Changing a minibinder against a DoxX family protein

The target is a DoxX family protein from Actinomycetes: MTREVKVLAGILGAAGVLHFVKPGPYEQIVPKPLPYKRELVYASGVVEVASAAMLMRPATRPLGGRLATLLLVAVFPANVQMTISAMQSSKAPWWFTAGTVLRLPLQLPLIRIAARAARSKG

The starting binder, our first baseline: LAEHLRKIYDIQYELAKKYIKRLKKEAKSGEDKKEVEEFELQSEAFFILTAQQLIALAAVEEHQ

Modelled complex:
Amino acid sequence: MTREVKVLAGILGAAGVLHFVKPGPYEQIVPKPLPYKRELVYASGVVEVASAAMLMRPATRPLGGRLATLLLVAVFPANVQMTISAMQSSKAPWWFTAGTVLRLPLQLPLIRIAARAARSKG
Amino acid sequence: LAEHLRKIYDIQYELAKKYIKRLKKEAKSGEDKKEVEEFELQSEAFFILTAQQLIALAAVEEHQ
């Protein structure tokens, strides 16, 4: 198992568990029109932990990579919501809002690692 | 690049921590306190997600 796959599995596993430990921050970035924010946070946490477990096993690693890629692409709207929420916040200073914009391309390394795992033979 | 961004992350983290402490100290109305709490949650989300991104970036850079 490559170092990149270990890192991705660790990130997803930790992030998935964190959804249940600290759902509040994750609820804040769920796109505002969506209902059932707590439930969506918990559901995505389950899927993230499952993806991490699948990446750790050679038999399921390619499938785990596909699921992780889908998740990382699918949560990009939440990353955009973070920027929108910062722009609308009365308390967010300009340097925080700028950070939310500048971090958007940093999703690409995560997606790249997941896509490589999805294409692996195990 | 990952190391330079990590240093910026650390600086911003400390700035945000101090700024939020100040906001909590200065909040007087219930509405103001609610707005501060909402920003604190936004800040936590920012740093959690950015840390994940930087860890992934470092892994890609080490693979090269």
């Amino acid at each position: 198992m490559t170092r990149e796959v270990k890192v991705l599995a660790g990130i997803l596993g930790a992030a998935g568990v964190l959804h249940f430990v600290k759902p509040g921050p994750y609820e804040q970035i769920v796109p505002k029109p969506l209902p059932y924010k707590r439930e969506l946070v918990y559901a995505s946490g389950v899927v993230e932990v499952a993806s991490a477990a699948m990446l750790m096993r050679p038999a399921t690693r390619p499938l785990g990579g596909r699921l992780a890629t889908l998740l990382l692409v699918a949560v990009f709207p939440a990353n955009v919501q973070m920027t929108i929420s910062a722009m609308q916040s009365s308390k967010a200073p300009w340097w925080f809002t700028a950070g939310t914009v500048l971090r958007l391309p940093l999703q690409l390394p995560l997606i790249r690692i997941a896509a490589r795992a999805a294409r692996s033979k195990g | 690049l990952a190391e330079h961004l990590r240093k910026i992350y650390d600086i911003q983290y400390e700035l945000a921590k101090k700024y939020i402490k100040r906001l909590k100290k200065e909040a007087k109305s219930g509405e103001d306190k609610k707005e501060v709490e909402e920003f604190e949650l936004q800040s936590e989300a920012f740093f959690i997600l950015t840390a994940q991104q930087l860890i992934a970036l470092a892994a890609v850079e080490e693979h090269q």

All structures and binding effects here are model predictions, so experiments might tell a different story.

1. What does L15W, a larger side chain in the binder's first helix, do? Prediction: the change is tolerated, with no gain, and the baseline stays. Leucine and tryptophan both rest against target Trp95, so the extra bulk seems to add little.

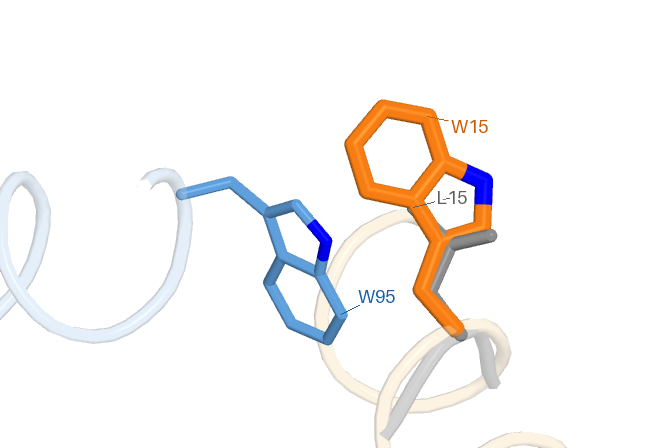
L15W beside target Trp95, with the old side chain gray, the new one orange and the target blue. Dashes in these pictures mark polar contacts in a single prediction; the text goes by what most predictions agree on, which may be fewer bonds.

2. How does F46I, in the second helix, fare? Prediction: the mutant underperforms in silico. Isoleucine keeps target Met82, Phe96 and Thr100 but loses the ring's reach to Gly99 and Arg103, suggesting that this site wants a longer, aromatic side chain.

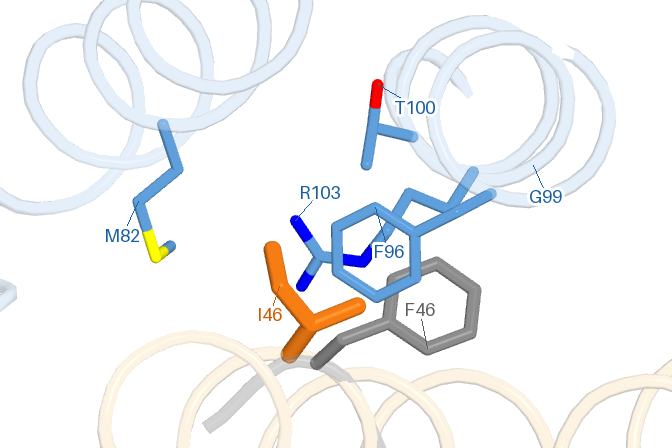
F46I among target Met82, Phe96, Gly99, Thr100 and Arg103.

3. What about I48V/L49Y, midway along that helix? Prediction: this is a poorer predicted binder. Valine only grazes target Leu18, which isoleucine meets fully, while tyrosine keeps target Arg103 and adds Tyr26, Ile29, Val75 and Met82. More contact need not mean a better fit, though either change could be responsible.

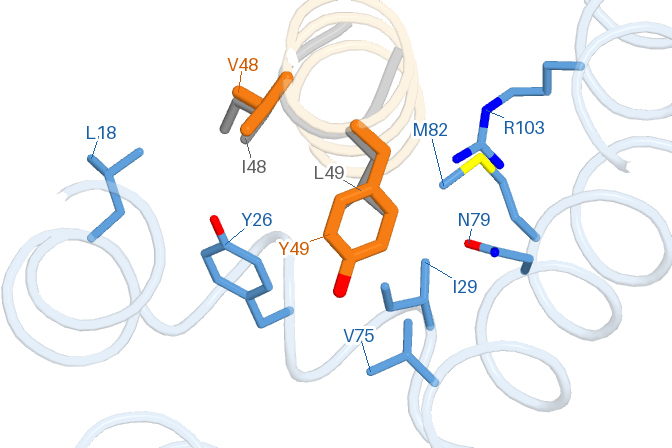
I48V/L49Y with target Leu18, Tyr26, Ile29, Val75, Met82 and Arg103.

4. Does shortening two second-helix side chains, E38D/L57A, matter? Prediction: the effect is about neutral, and the baseline stands. Either acid at binder position 38 merely brushes target Gln28, and alanine still reaches target Pro109, so the trimmed atoms appear dispensable.

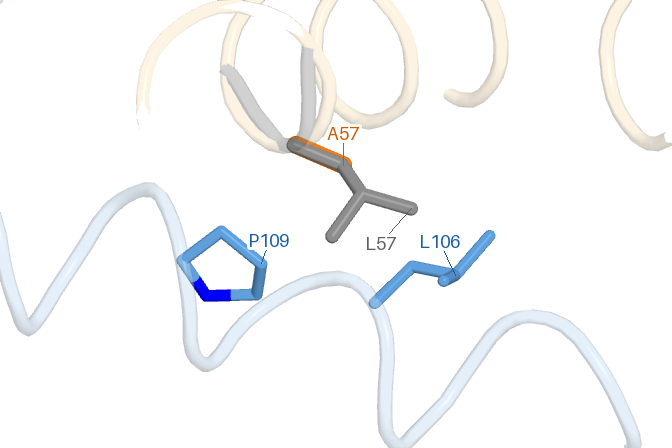
L57A near target Leu106 and Pro109.

5. What follows from Q42L in the second helix? Prediction: the mutant outperforms in silico and becomes the baseline. Glutamine only skims the target, whereas leucine settles against its Met82, Ser85, Ala86 and Phe96. This largely nonpolar patch probably suits a hydrocarbon better than an amide.

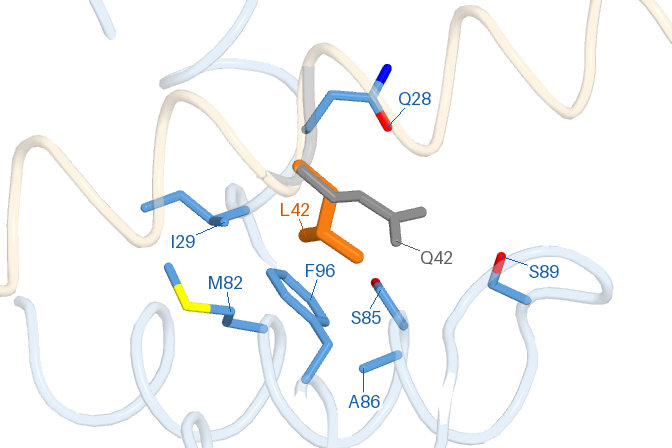
Q42L facing target Met82, Ser85, Ala86 and Phe96.

6. And L5F, early in the first helix? Prediction: the effect is negative. Phenylalanine retains leucine's contact with target Leu106 and adds Leu102, so the contacts leave this result unexplained.

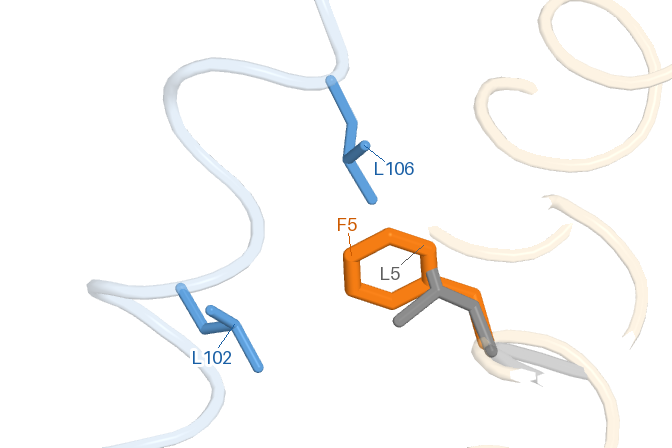
L5F alongside target Leu102 and Leu106.

7. How does the second helix take E44Y/T50Q? Prediction: the pair is severely damaging. Tyrosine stays against target Pro25 but gives up glutamate's salt bridge to Lys22, while glutamine, like threonine, hydrogen-bonds to target Arg103. Binder Ala56 and Val60 also lose touch with target Pro109. The missing bridge plausibly contributes, but neither change is tested alone.

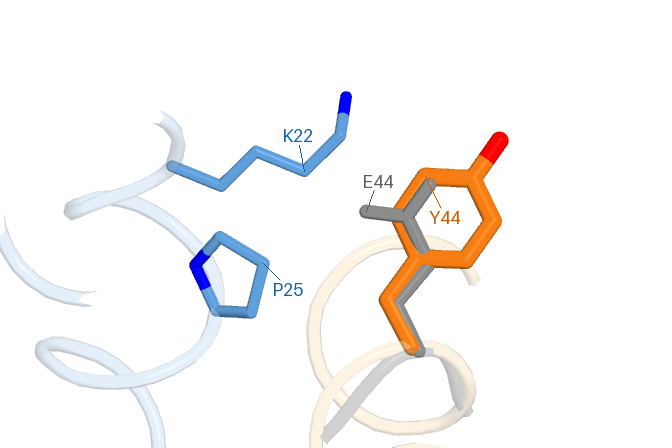
E44Y next to target Lys22 and Pro25.

8. What happens with E62I, near the binder's C-terminus? Prediction: the mutant underperforms in silico. Isoleucine still touches target Arg3, but an uncharged side chain cannot keep glutamate's salt bridge to it, which is the likely cost.

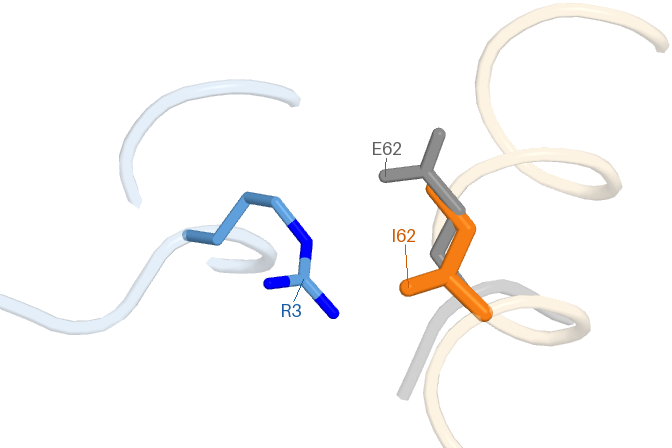
E62I beside target Arg3.

9. What does V60E, late in the second helix, do? Prediction: the change is advantageous and enters the baseline. Valine lies against target Pro109 and Ile113; glutamate keeps Pro109 and trades Ile113 for salt bridges to Arg112 and Arg116. Pairing with those positive charges apparently outweighs the lost nonpolar contact.

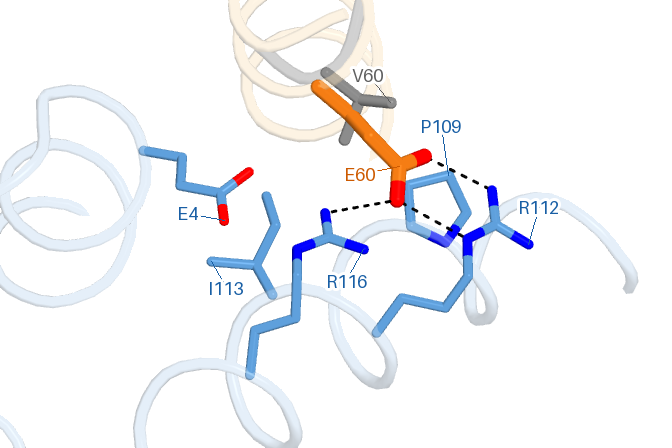
V60E with target Pro109, Arg112, Ile113 and Arg116.

10. What if two second-helix alanines grow, as in A45Y/A59V? Prediction: this is a far poorer predicted binder. Tyrosine leaves target Pro25 and meets Tyr26, Ile29 and Met82, while valine keeps target Glu4 and Val7 and adds Ile113. Crowding is possible, although the contacts do not establish it or single out either change.

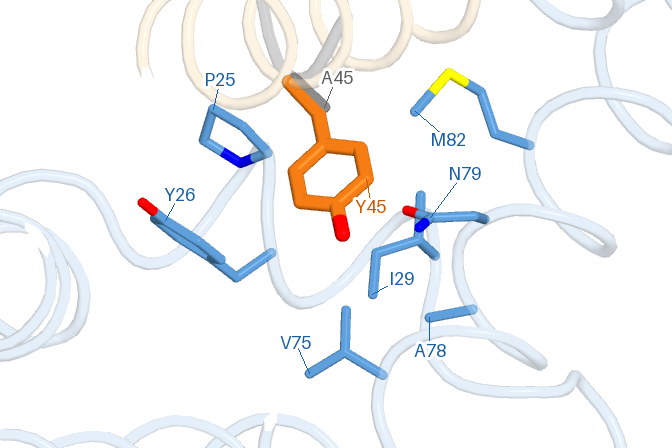
A45Y among target Pro25, Tyr26, Ile29 and Met82.

11. How does E44W fare on its own? Prediction: the effect is negative. Tryptophan leans on target Lys22 and Pro25 but cannot form glutamate's salt bridge with the lysine. Together with mutant 7, this suggests that charge matters more than surface area here.

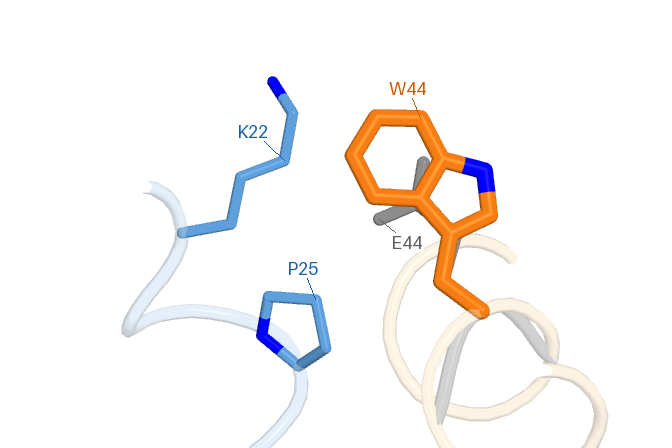
E44W near target Lys22 and Pro25.

12. What comes of F39I/L42K, a turn apart in the second helix? Prediction: the mutant underperforms heavily in silico. Phenylalanine spans target Lys91, Ala92, Pro93 and Phe96, whereas isoleucine finds no lasting partner. The new lysine leaves leucine's nonpolar patch for target Gln28 and sits near target Lys32, a like charge. Lost packing and repulsion may both contribute.

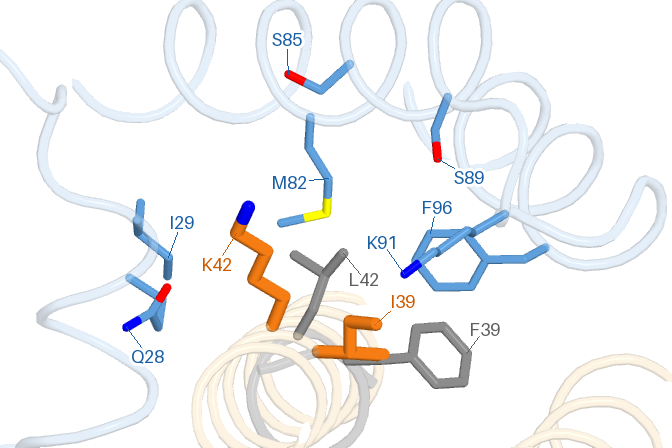
F39I/L42K with target Gln28, Met82, Ser85, Lys91 and Phe96.

13. Do the second-helix changes F46Y/Q52E make a difference? Prediction: the mutant is a better predicted binder, and both changes join the baseline. Tyrosine keeps the ring's contacts with target Met82, Phe96, Gly99, Thr100 and Arg103, and glutamate, like glutamine, touches target Ile11. These unchanged partners do not explain the gain, and neither change can claim it alone.

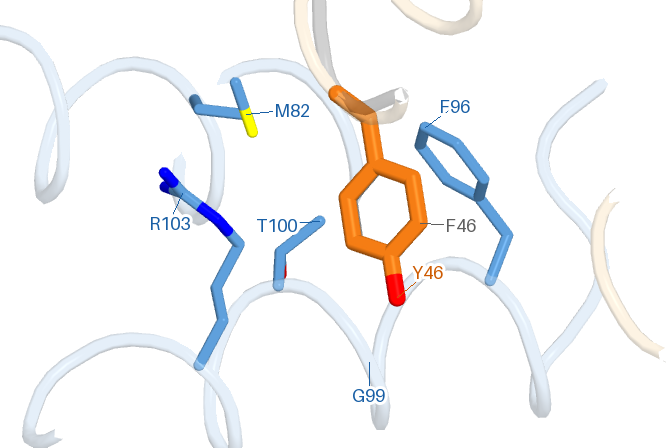
F46Y among target Met82, Phe96, Gly99, Thr100 and Arg103.

14. What about L42N/E60V, which pairs a new amide with the starting valine? Prediction: the effect is strongly negative. Asparagine hydrogen-bonds to the backbone of target Met82 but loses leucine's contacts with Ser85 and Ala86. Valine touches target Ile113 and forfeits the bridges to Arg112 and Arg116. Mutants 5 and 9 suggest that both losses matter.

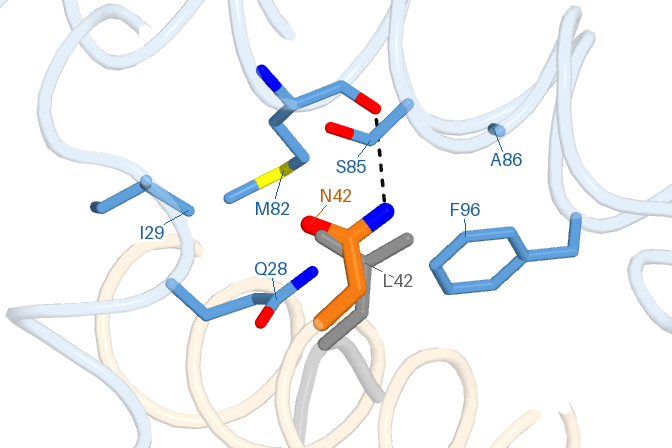
L42N facing target Met82, Ser85, Ala86 and Phe96.

15. How does Y19F/Q53Y, one change in each helix, turn out? Prediction: the pair is highly damaging. Lacking the hydroxyl, phenylalanine loses the hydrogen bond to target Lys91's backbone. The new tyrosine bonds to target Asn79 but surrenders glutamine's hydrogen bonds to Arg103 and Gln107. Added packing seemingly cannot replace these polar links, though each change's share is unknown.

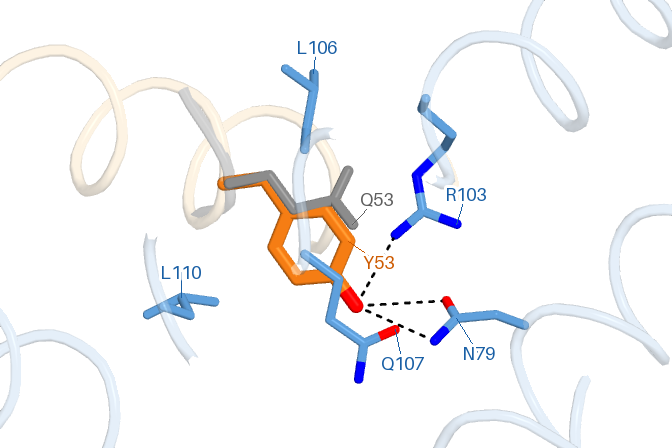
Q53Y with target Asn79, Arg103, Leu106, Gln107 and Leu110.

16. What does an acid do midway along the second helix, in T50E? Prediction: the mutant underperforms in silico. Threonine hydrogen-bonds to target Arg103, yet glutamate hardly engages it, and binder Gln12 loses its bond to target Trp95's backbone. Opposite charges presumably help only when geometry lets them meet.

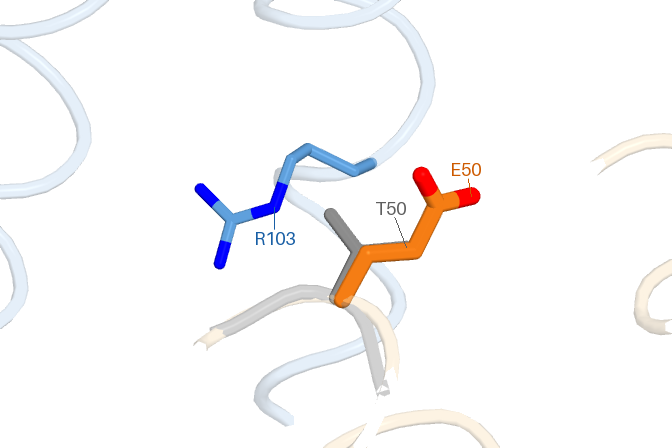
T50E beside target Arg103.

The best design overall is mutant 13, which carries Q42L/F46Y/Q52E/V60E and is a far better predicted binder than the start, with a confidently modelled interface: LAEHLRKIYDIQYELAKKYIKRLKKEAKSGEDKKEVEEFELLSEAYFILTAEQLIALAAEEEHQ

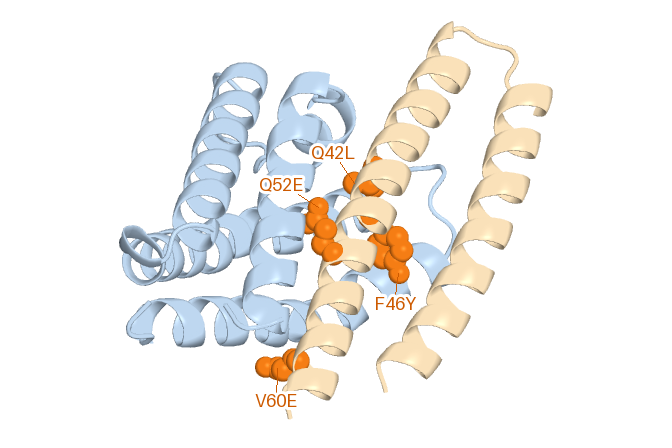
The final complex, with the target pale blue, the binder pale orange and side chains that differ from the start as orange spheres.

So what does this target want? The predictions favor an interface carried mainly by the binder's second helix, with leucine at position 42 and an aromatic ring at 46 against the patch around target Met82 and Phe96. Binder Tyr46 is favored in combination with Glu52. The predictions also favor glutamates at binder positions 44, 60 and 62, paired respectively with target Lys22, with Arg112 and Arg116, and with Arg3. On the weaker evidence of paired changes, they favor keeping binder Phe39 against the target's Lys91 loop, binder Tyr19 and Gln53 for their hydrogen bonds, and small residues at 45 and 59.

They disfavor replacing the bridging glutamates with hydrophobic residues, putting a polar or positive side chain at binder position 42, or swapping binder Thr50 for glutamate. Extra bulk at binder positions 5 and 15 brings no predicted benefit.